The target is a 1,4-beta-xylanase from Bacillota, possibly one domain of the full protein; enzymes of this family cut xylan, a plant cell-wall polysaccharide.

Target sequence: MPYLFVHFREKATPDGEQVYFGLSRDAFHWEQVNGGRPVLWAYYGDKGVRDHTVTRSADGKKFYILSTDLSLCYGMRSQYHGSWDEIGRKGSHFLSLWESEDLVHWTEQRLIPVGTERLGCCWAPDILAEKDGSFLLHWSSPVVDDDYAKKRIFCRRTRDFANFRRADAEFSFPYGFKHGTILKITDEEYERIHSFDFAAEEQGSPC

The site has two parts. One is a set of strand residues, F94, E99, R110, L111, I112 and P113, which mixes oily surface with charge. The other is a group of loops: Y43, Y44, G45 and K47 on one side, T107, E108, Q109 and E117 on another, and F161, A162, F164 and R166 beyond.

The binder is a nanobody, numbered sequentially along the chain shown.

Starting binder sequence: EVQLVESGGGVVQPGGSLRLSCVASRITISKTVMAWYRQTPGNQRDWLATIQRKPYIFYADSVKGRFTVSRDNAKNTVYLQMNSLRPEDTALYYCRDMLTNYWGQGTLVTVSS

Backbone model:
């Protein structure tokens, strides 16, 4: 089964923080796509994108790329004043989205307004596609409540990436959950994890 | 160079309405993403509404149901219809072209009795 890698590069040039594709037949040997140049460009917002996630719709007919709206190339020397603290406080309240039916013909970049006046930047998005054809988007933002000291997880639900509803109240994330990935598991896998004494099994012990 | 000129601001009583206009030159508004923001003194510009290609029109929760963004492609103009205005809507209102990131000069809206 072949593989697609959707990635960005950290270069101090406009092309660095864009969408790149890699291909592999075996997940070990990777080919560049488009001669190692971006396949999609972020023309709107910060004019750069990072932290891409890609998903299929439940019916397999559509593909979505969702990304952090951030350009260090343009923004670090301008509106962010060379400061990651400023990026955290003042970063984009949008995520960037592209949609395709065939992985080669993509829509124009769509800016998804996910932030609020109580949030700083909106980073590290991911998408969980549900069997009912809906999607859960989640991302990480620092909040004004603690002077942007800690990032927390926020959520939206959608069926079409045109109409969204807040989903934050549907979730109970313990304090300290920052950002990550959600994997669907079986009941047996749940019970195995839940009952395991990880402290007793000392992971990585040299003895 | 891109030029955006906002107009239609003024003084209005609470519950009143205003329609703001943003006339663009050297861009075609039907081929870009246009947004409205507002700013109070000492604060960052707050996003209010974005108009992209159909059906992608988005509103901030604070204005949803009260404000409507629209465009007239023949006049190369974006509008913000503001209804049920409140004192907290008092601000300088800007349009922005998200392709070029140029801003207009702003138009002042004052909501007071």
């Amino acid at each position: 089964m072949p593989y697609l890698f959707v990635h960005f590069r950290e270069k101090a040039t406009p092309d660095g923080e864009q969408v790149y594709f890699g291909l592999s037949r075996d997940a070990f040997h990777w080919e560049q796509v488009n001669g190692g140049r971006p396949v999609l460009w972020a023309y709107y917002g910060d004019k750069g994108v990072r932290d891409h996630t890609v998903t299929r719709s439940a019916d397999g007919k559509k593909f979505y790329i969702l990304s952090t709206d951030l350009s260090l190339c343009y923004g670090m020397r301008s509106q962010y004043h060379g400061s990651w603290d400023e990026i955290g406080r003042k970063g984009s309240h949008f995520l960037s989205l592209w949609e395709s039916e065939d992985l080669v013909h993509w829509t124009e970049q769509r800016l998804i307004p996910v932030g609020t006046e109580r949030l700083g930047c909106c980073w590290a998005p991911d998408i969980l596609a549900e069997k009912d054809g809906s999607f859960l988007l989640h991302w990480s933002s620092p909040v004004v409540d603690d002077d942007y000291a800690k990032k927390r997880i926020f959520c939206r639900r959608t069926r079409d990436f045109a109409n969204f509803r807040r989903a934050d109240a549907e979730f109970s994330f313990p304090y300290g959950f920052k950002h990550g990935t959600i994997l669907k598991i079986t009941d047996e896998e749940y019970e195995r994890i839940h009952s395991f004494d990880f402290a007793a099994e000392e992971q990585g012990s040299p003895c | 160079e891109v030029q955006l000129v906002e107009s239609g601001g003024g003084v209005v009583q609470p519950g009143g309405s205003l329609r703001l206009s943003c006339v663009a030159s050297r861009i075609t508004i039907s081929k870009t993403v246009m947004a409205w923001y507002r700013q109070t003194p000492g604060n960052q510009r707050d996003w209010l509404a974005t108009i992209q290609r159909k059906p992608y029109i988005f509103y901030a929760d604070s204005v949803k149901g009260r404000f409507t963004v629209s465009r007239d492609n023949a006049k190369n103009t974006v509008y913000l219809q503001m209804n049920s205005l409140r004192p907290e809507d008092t601000a300088l209102y800007y349009c922005r072209d998200m392709l070029t990131n140029y801003w207009g000069q702003g138009t002042l809206v004052t909501v007071s009795s």

In the starting model, CDR1 meets the target's Y44, CDR2 lies along the strand residues and the 161–166 loop, and CDR3 reaches the 43–47 loop. Every structure and every outcome below is computed; nothing was measured, and whether any of these designs truly binds is unknown.

## Q52R/M98R

Is Q52R/M98R, one substitution in CDR2 and one in CDR3, a neutral change as far as binding goes? No, it is predicted to be detrimental, by a wide margin, so the starting design remains the running best. There, Q52 touches the target's R110 and its side chain hydrogen-bonds to the backbone of L111, while M98 rests on F94 and L111. The variant's own pose is too uncertain to read. A likely factor is the charge that M98R brings to an oily patch, though the pair was tested together.

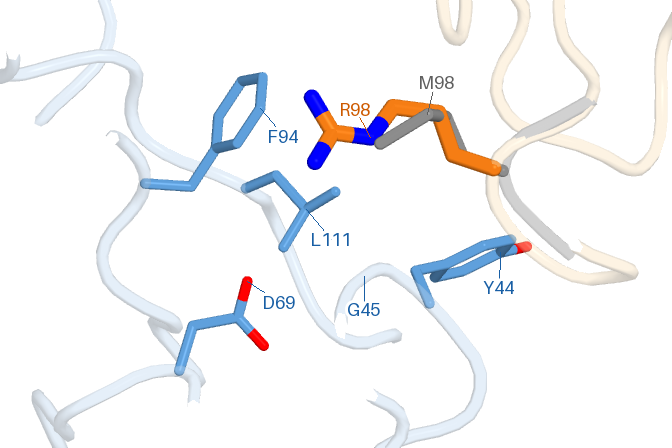
M98R laid onto the earlier design's pose, with the old side chain gray, the new one orange and the target's Y44, G45, D69, F94 and L111 blue. These views use one predicted model apiece and draw its polar contacts as dashes; the text goes by what most predictions agree on, which may be fewer bonds.

## V33Y/Y56F/T100I

Assuming the V33Y/Y56F/T100I variant were built, with changes in CDR1, CDR2 and CDR3, would it beat the running best at binding the target? Probably not; it is predicted to fall far short, and the starting design stays. V33 sits against the target's Y44, Y56 hydrogen-bonds to R110 and also covers A162, and T100 only grazes K47. No reliable new contacts can be read. Y33 is much bulkier than V33 and may crowd its spot, but three edits share this result.

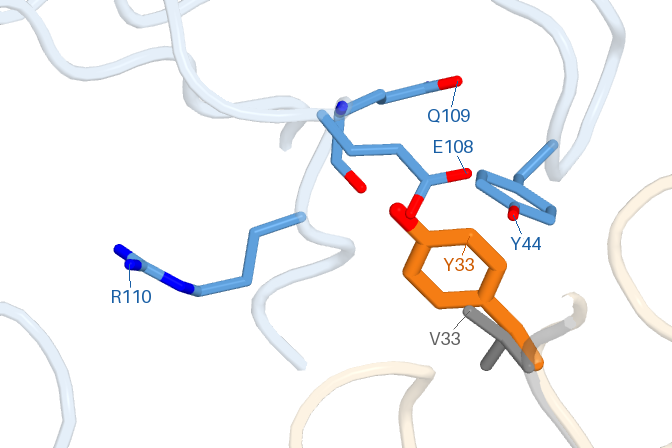
V33Y laid onto the earlier design's pose, with the target's Y44, E108, Q109 and R110.

## P55K/Y56I/F58L

Does the P55K/Y56I/F58L variant, all CDR2, bind the target less well than the running best? Yes, far less well by prediction, and the starting design is kept. P55 has no steady contact to lose. Y56 and F58 do: Y56 meets R110 and A162, and F58 covers P113, A162 and F164. The model gives no dependable pose for their replacements. Both I56 and L58 lack an aromatic ring, which plausibly hurts here, though the trial cannot say which edit matters most.

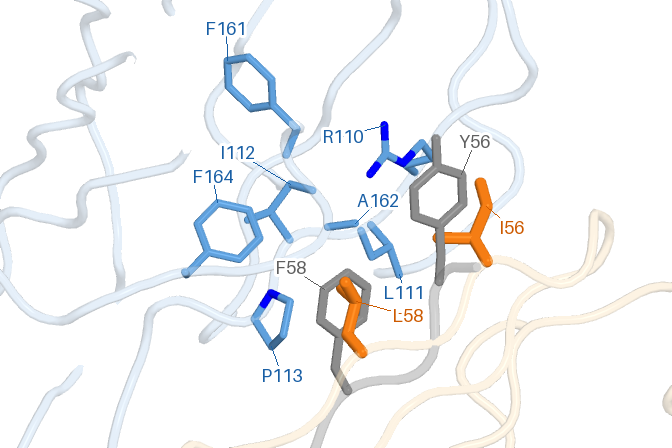
F58L and Y56I beside the target's R110, L111, I112, P113, F161, A162 and F164.

## L99N

In a hypothetical where the running best acquires L99N, in CDR3, which direction would binding move? Upward, most likely, and by a large predicted step; this variant becomes the running best. L99 touches the target's Y43 and Y44, and its backbone hydrogen-bonds to K47. N99 keeps that backbone bond and the contact with Y44, and its side chain adds a hydrogen bond to the backbone of Y43. A polar side chain probably suits this loop better than an oily one.

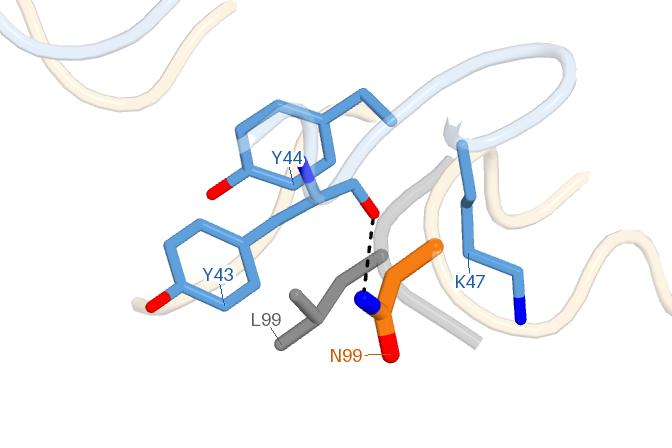
L99N beside the target's Y43, Y44 and K47.

## T32D

Sort T32D, a single CDR1 substitution, into one of three bins: stronger binder, weaker binder, or no change. Weaker binder, by a large predicted margin, so the L99N design stays in place. T32 makes only slight contact with the target's Y44, and the variant's pose is too unsure to show what D32 does. The contacts do not explain so large a drop.

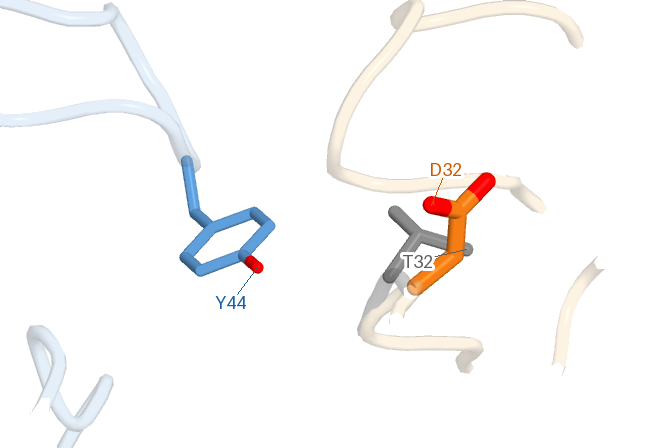
T32D laid onto the earlier design's pose, with the target's Y44.

## Y56W/M98R

Where does the Y56W/M98R variant, changed in CDR2 and CDR3, land relative to the running best? Far below it, according to the prediction, and the running best is unchanged. Y56 still hydrogen-bonds to the target's R110 and touches A162. M98 covers F94 and L111 and shares a backbone-to-backbone hydrogen bond with G45. No firm pose emerges for the pair. Once more, a charged R98 is probably a poor match for the oily F94 and L111, but Y56W may contribute too.

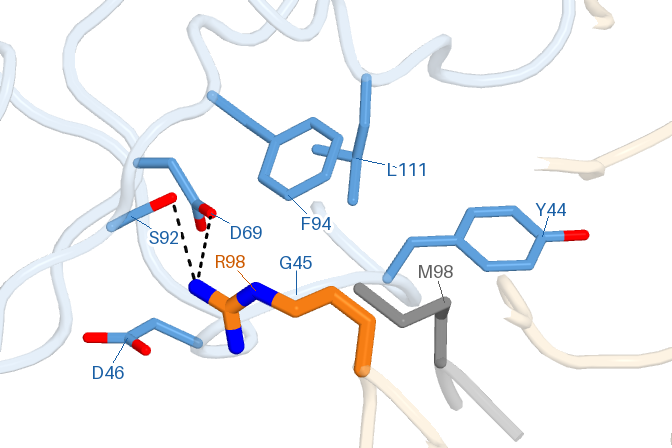
M98R beside the target's Y44, G45, D46, D69, S92, F94 and L111.

## Q52Y/F58M/N101H

Is Q52Y/F58M/N101H, two substitutions in CDR2 and one in CDR3, a neutral change as far as binding goes? No, it is predicted to be strongly detrimental, and the L99N design carries on. Q52 and N101 each use their side chain to hydrogen-bond to target backbone, at L111 and G45 respectively, while F58 spans R110, P113, A162 and F164. The replacements have no trustworthy placement. Losing the ring at 58 may be part of the trouble; the three effects cannot be separated.

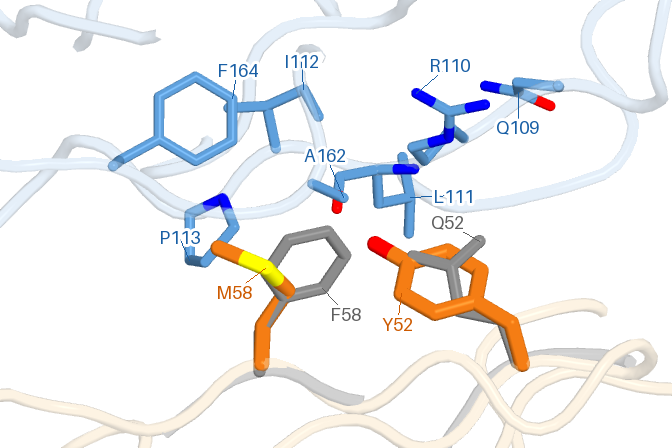
F58M and Q52Y laid onto the earlier design's pose, with the target's Q109, R110, L111, I112, P113, A162 and F164.

## N101D

Assuming the N101D variant were built, a lone CDR3 substitution, would it beat the running best at binding the target? Probably not; it is predicted to fall far short, and the running best holds. N101's side chain hydrogen-bonds to the backbone of the target's G45. D101 is almost the same size but negatively charged, so charge rather than bulk is the likelier problem. The model does not settle on a pose that would confirm this.

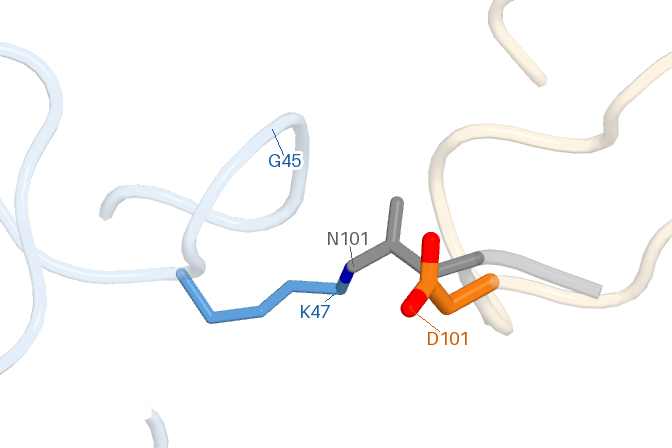
N101D beside the target's G45 and K47.

## Y56F/N99I

Does the Y56F/N99I variant, changed in CDR2 and CDR3, bind the target less well than the running best? Yes, much less well by prediction, so N99 and Y56 both stay. Y56 hydrogen-bonds to the target's R110, and the N99 side chain does the same with the backbone of Y43. F56 and I99 are both less polar, and losing that polarity probably costs binding. The variant's contacts are uncertain, and the blame cannot be divided.

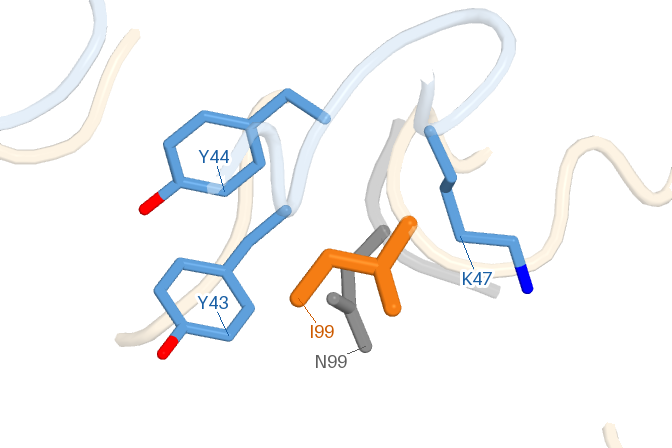
N99I beside the target's Y43, Y44 and K47.

## V33S

In a hypothetical where the running best acquires V33S, in CDR1, which direction would binding move? Downward, most likely, and a long way; the L99N design is retained. V33 lies against the target's Y44. S33 is smaller and more polar, so it likely offers that ring less oily surface, although the model gives no clear pose for it. Here the substitution stands alone, so the predicted loss belongs to it.

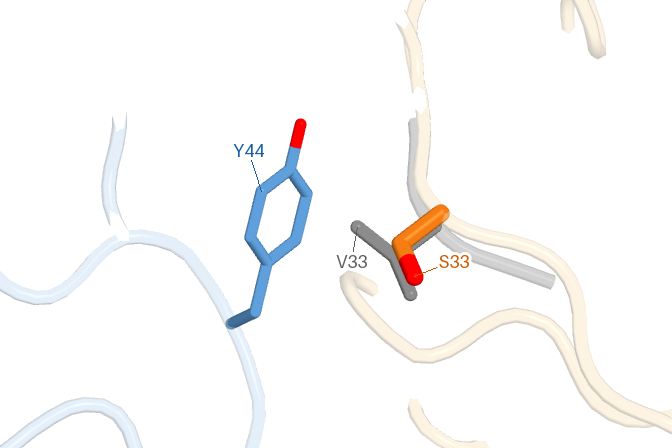
V33S beside the target's Y44.

## R53Y/N101Y

Sort R53Y/N101Y, one substitution in CDR2 and one in CDR3, into one of three bins: stronger binder, weaker binder, or no change. Weaker binder, by a large predicted margin, and the running best is untouched. R53 forms a salt bridge with the target's E108, and N101's side chain holds the backbone of G45. Y53 gives up the positive charge facing E108, a plausible cost. With no settled pose, the share due to N101Y stays unknown.

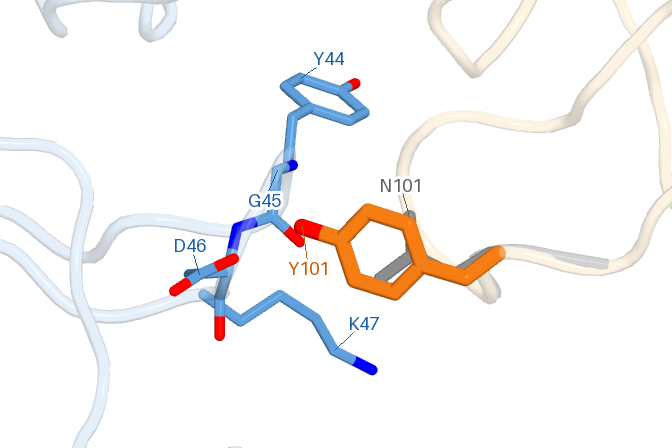
N101Y laid onto the earlier design's pose, with the target's Y44, G45, D46 and K47.

## Y56L/F58Q/N99R

Where does the Y56L/F58Q/N99R variant, spanning CDR2 and CDR3, land relative to the running best? Far below it in the prediction, so the L99N design persists. This time the contacts can be read. L56 keeps only R110, losing the hydrogen bond there and the touch on A162. Q58 keeps P113 but leaves R110, A162 and F164. R99 touches Y43 and Y44 and retains the backbone bond to K47, without N99's side-chain bond to Y43. The shrunken CDR2 contact is a likely cause, but not an isolated one.

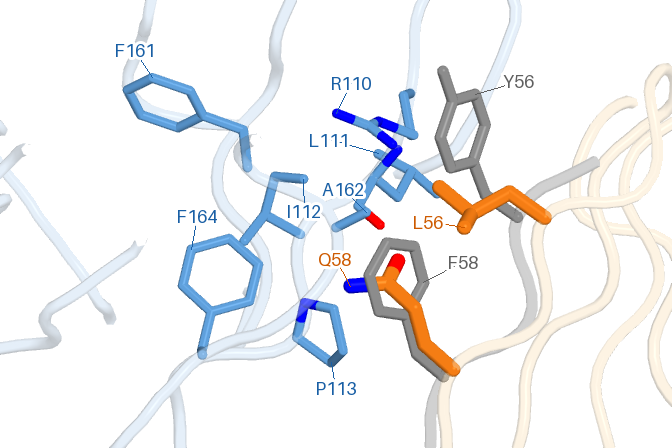
F58Q and Y56L beside the target's R110, L111, I112, P113, F161, A162 and F164.

## V33I/F58Y

Is V33I/F58Y, one substitution in CDR1 and one in CDR2, a neutral change as far as binding goes? No, it is predicted to be beneficial, a plain gain, and this variant becomes the running best. I33 keeps the target's Y44 and also reaches L111. Y58 keeps P113, A162 and F164, adds I112, and hydrogen-bonds to R110 and to the backbone of F161. Y56 loses its own bond to R110, while K31's backbone gains one to Y44. Y58 probably helps by keeping the ring and adding polarity, though the pair came together.

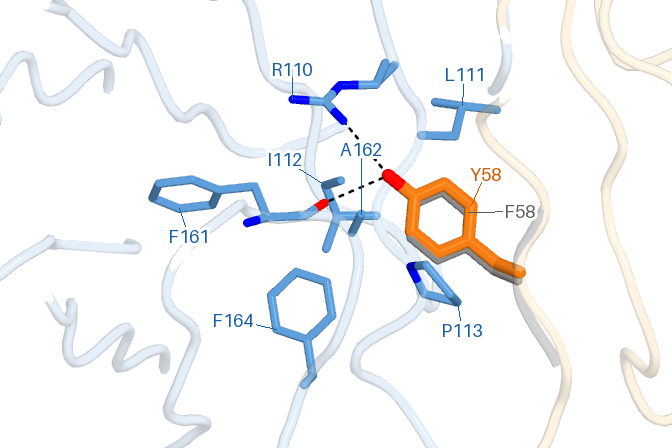
F58Y beside the target's R110, L111, I112, P113, F161, A162 and F164.

## T32D, on the new background

Assuming the T32D variant were built from this updated design, would it beat the running best at binding the target? Probably not; it is predicted to fall far short, and the V33I/F58Y design stays. D32 grazes the target's Y44 just as T32 did. With the listed contacts essentially unchanged, they offer no explanation for the drop.

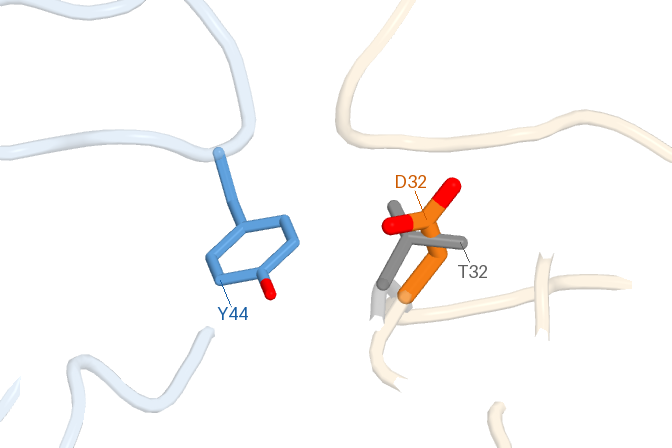
T32D beside the target's Y44.

## R53Q/N99L/N101T

Does the R53Q/N99L/N101T variant, one change in CDR2 and two in CDR3, bind the target less well than the running best? Yes, far less well by prediction, and the running best remains. Q53 swaps the salt bridge with E108 for a side-chain bond to that residue's backbone. L99 loses the side-chain bond to Y43's backbone, and T101 loses the one to G45's, making only faint contact there. Y56 regains its bond to R110, evidently not enough. Fewer polar links to the 43–47 loop may explain the fall, without singling out an edit.

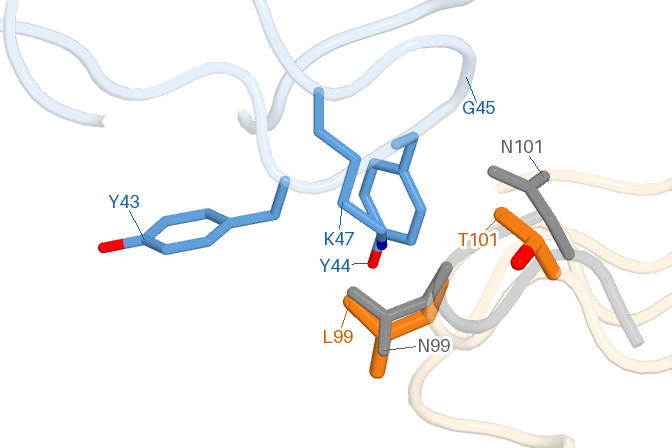
N99L and N101T beside the target's Y43, Y44, G45 and K47.

## T32D/M98F/N99R

In a hypothetical where the running best acquires T32D/M98F/N99R, one CDR1 substitution and two in CDR3, which direction would binding move? Upward, most likely, by a plain margin; this variant takes over as the running best. D32 now rests on the target's Y44. F98 keeps F94, L111 and the backbone bond to G45, and adds Y44. R99 keeps Y44 and the backbone bond to K47 but not the side-chain bond to Y43. R53 trades its salt bridge with E108 for a hydrogen bond to T107, and sits near the like-charged R110. F98's larger aromatic surface plausibly helps, but the trio cannot be split.

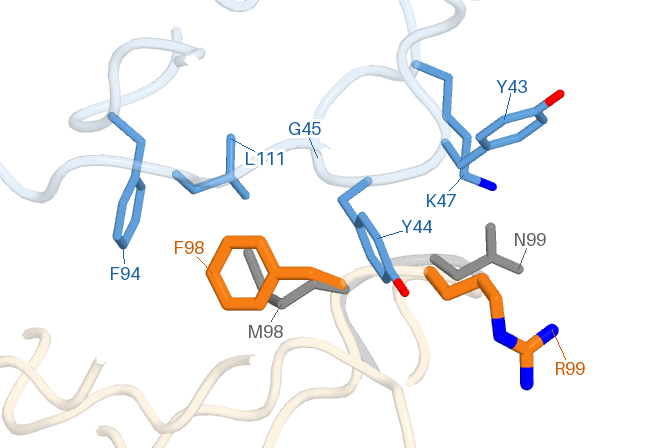
M98F and N99R beside the target's Y43, Y44, G45, K47, F94 and L111.

## K31N

Sort K31N, in CDR1, into one of three bins: stronger binder, weaker binder, or no change. No change, by prediction, so K31 is kept. The backbone bond from position 31 to the target's Y44 disappears, leaving slight contact, and R53 loses its bond to T107. Neither seems to count for much in the predicted outcome.

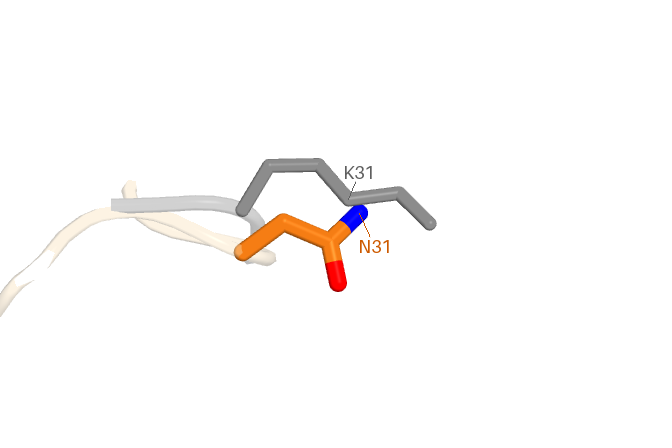
K31N, with no target residue close enough to be drawn.

The overall best is therefore the T32D/M98F/N99R variant, predicted to bind far better than the start. It differs from the starting design by T32D, V33I, F58Y, M98F and L99R.

Final binder sequence: EVQLVESGGGVVQPGGSLRLSCVASRITISKDIMAWYRQTPGNQRDWLATIQRKPYIYYADSVKGRFTVSRDNAKNTVYLQMNSLRPEDTALYYCRDFRTNYWGQGTLVTVSS

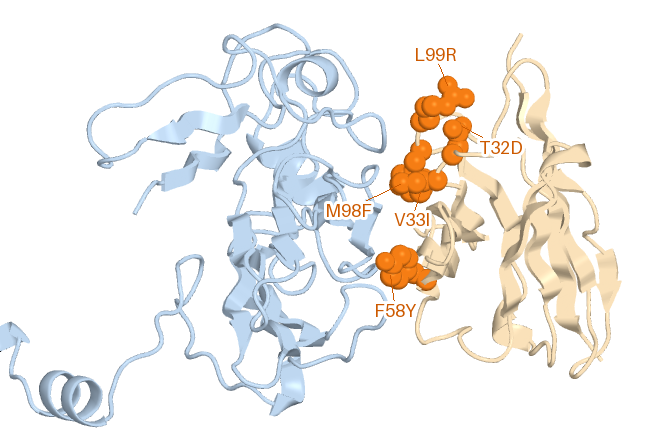
The whole final complex, target pale blue and binder pale orange, with side chains that differ from the start as orange spheres.

## What this target wants from a binder

The predictions favor an oily side chain of moderate size at 33, facing the target's Y44 and L111: I33 appears in a winning pair, S33 fails alone, and Y33 fails in company. At 98 they favor an uncharged, oily residue against F94 and L111. F98 arrives with a gain, while both variants carrying R98 lose.

Position 58 wants an aromatic ring with some polarity, as in Y58, to cover P113, A162 and F164 and bond to R110. L, M and Q all sit in losing variants. Keeping Y56 beside it looks prudent, since every variant that replaces it loses, though never alone.

Position 99 favors polar side chains near Y43 and Y44. N99 is a clear single gain over L99; R99 loses in one combination and wins in another, so its value seems to depend on its neighbors. N101 is best left alone: its side chain holds the backbone of G45, D101 fails by itself, and H, Y and T fail in combinations. Q52 and R53 also look worth keeping, on weaker evidence, because their replacements were always tested with other edits.

Avoid judging position 32 in isolation. D32 loses twice alone, yet belongs to the best design alongside F98 and R99. Position 31 appears tolerant, at least of N.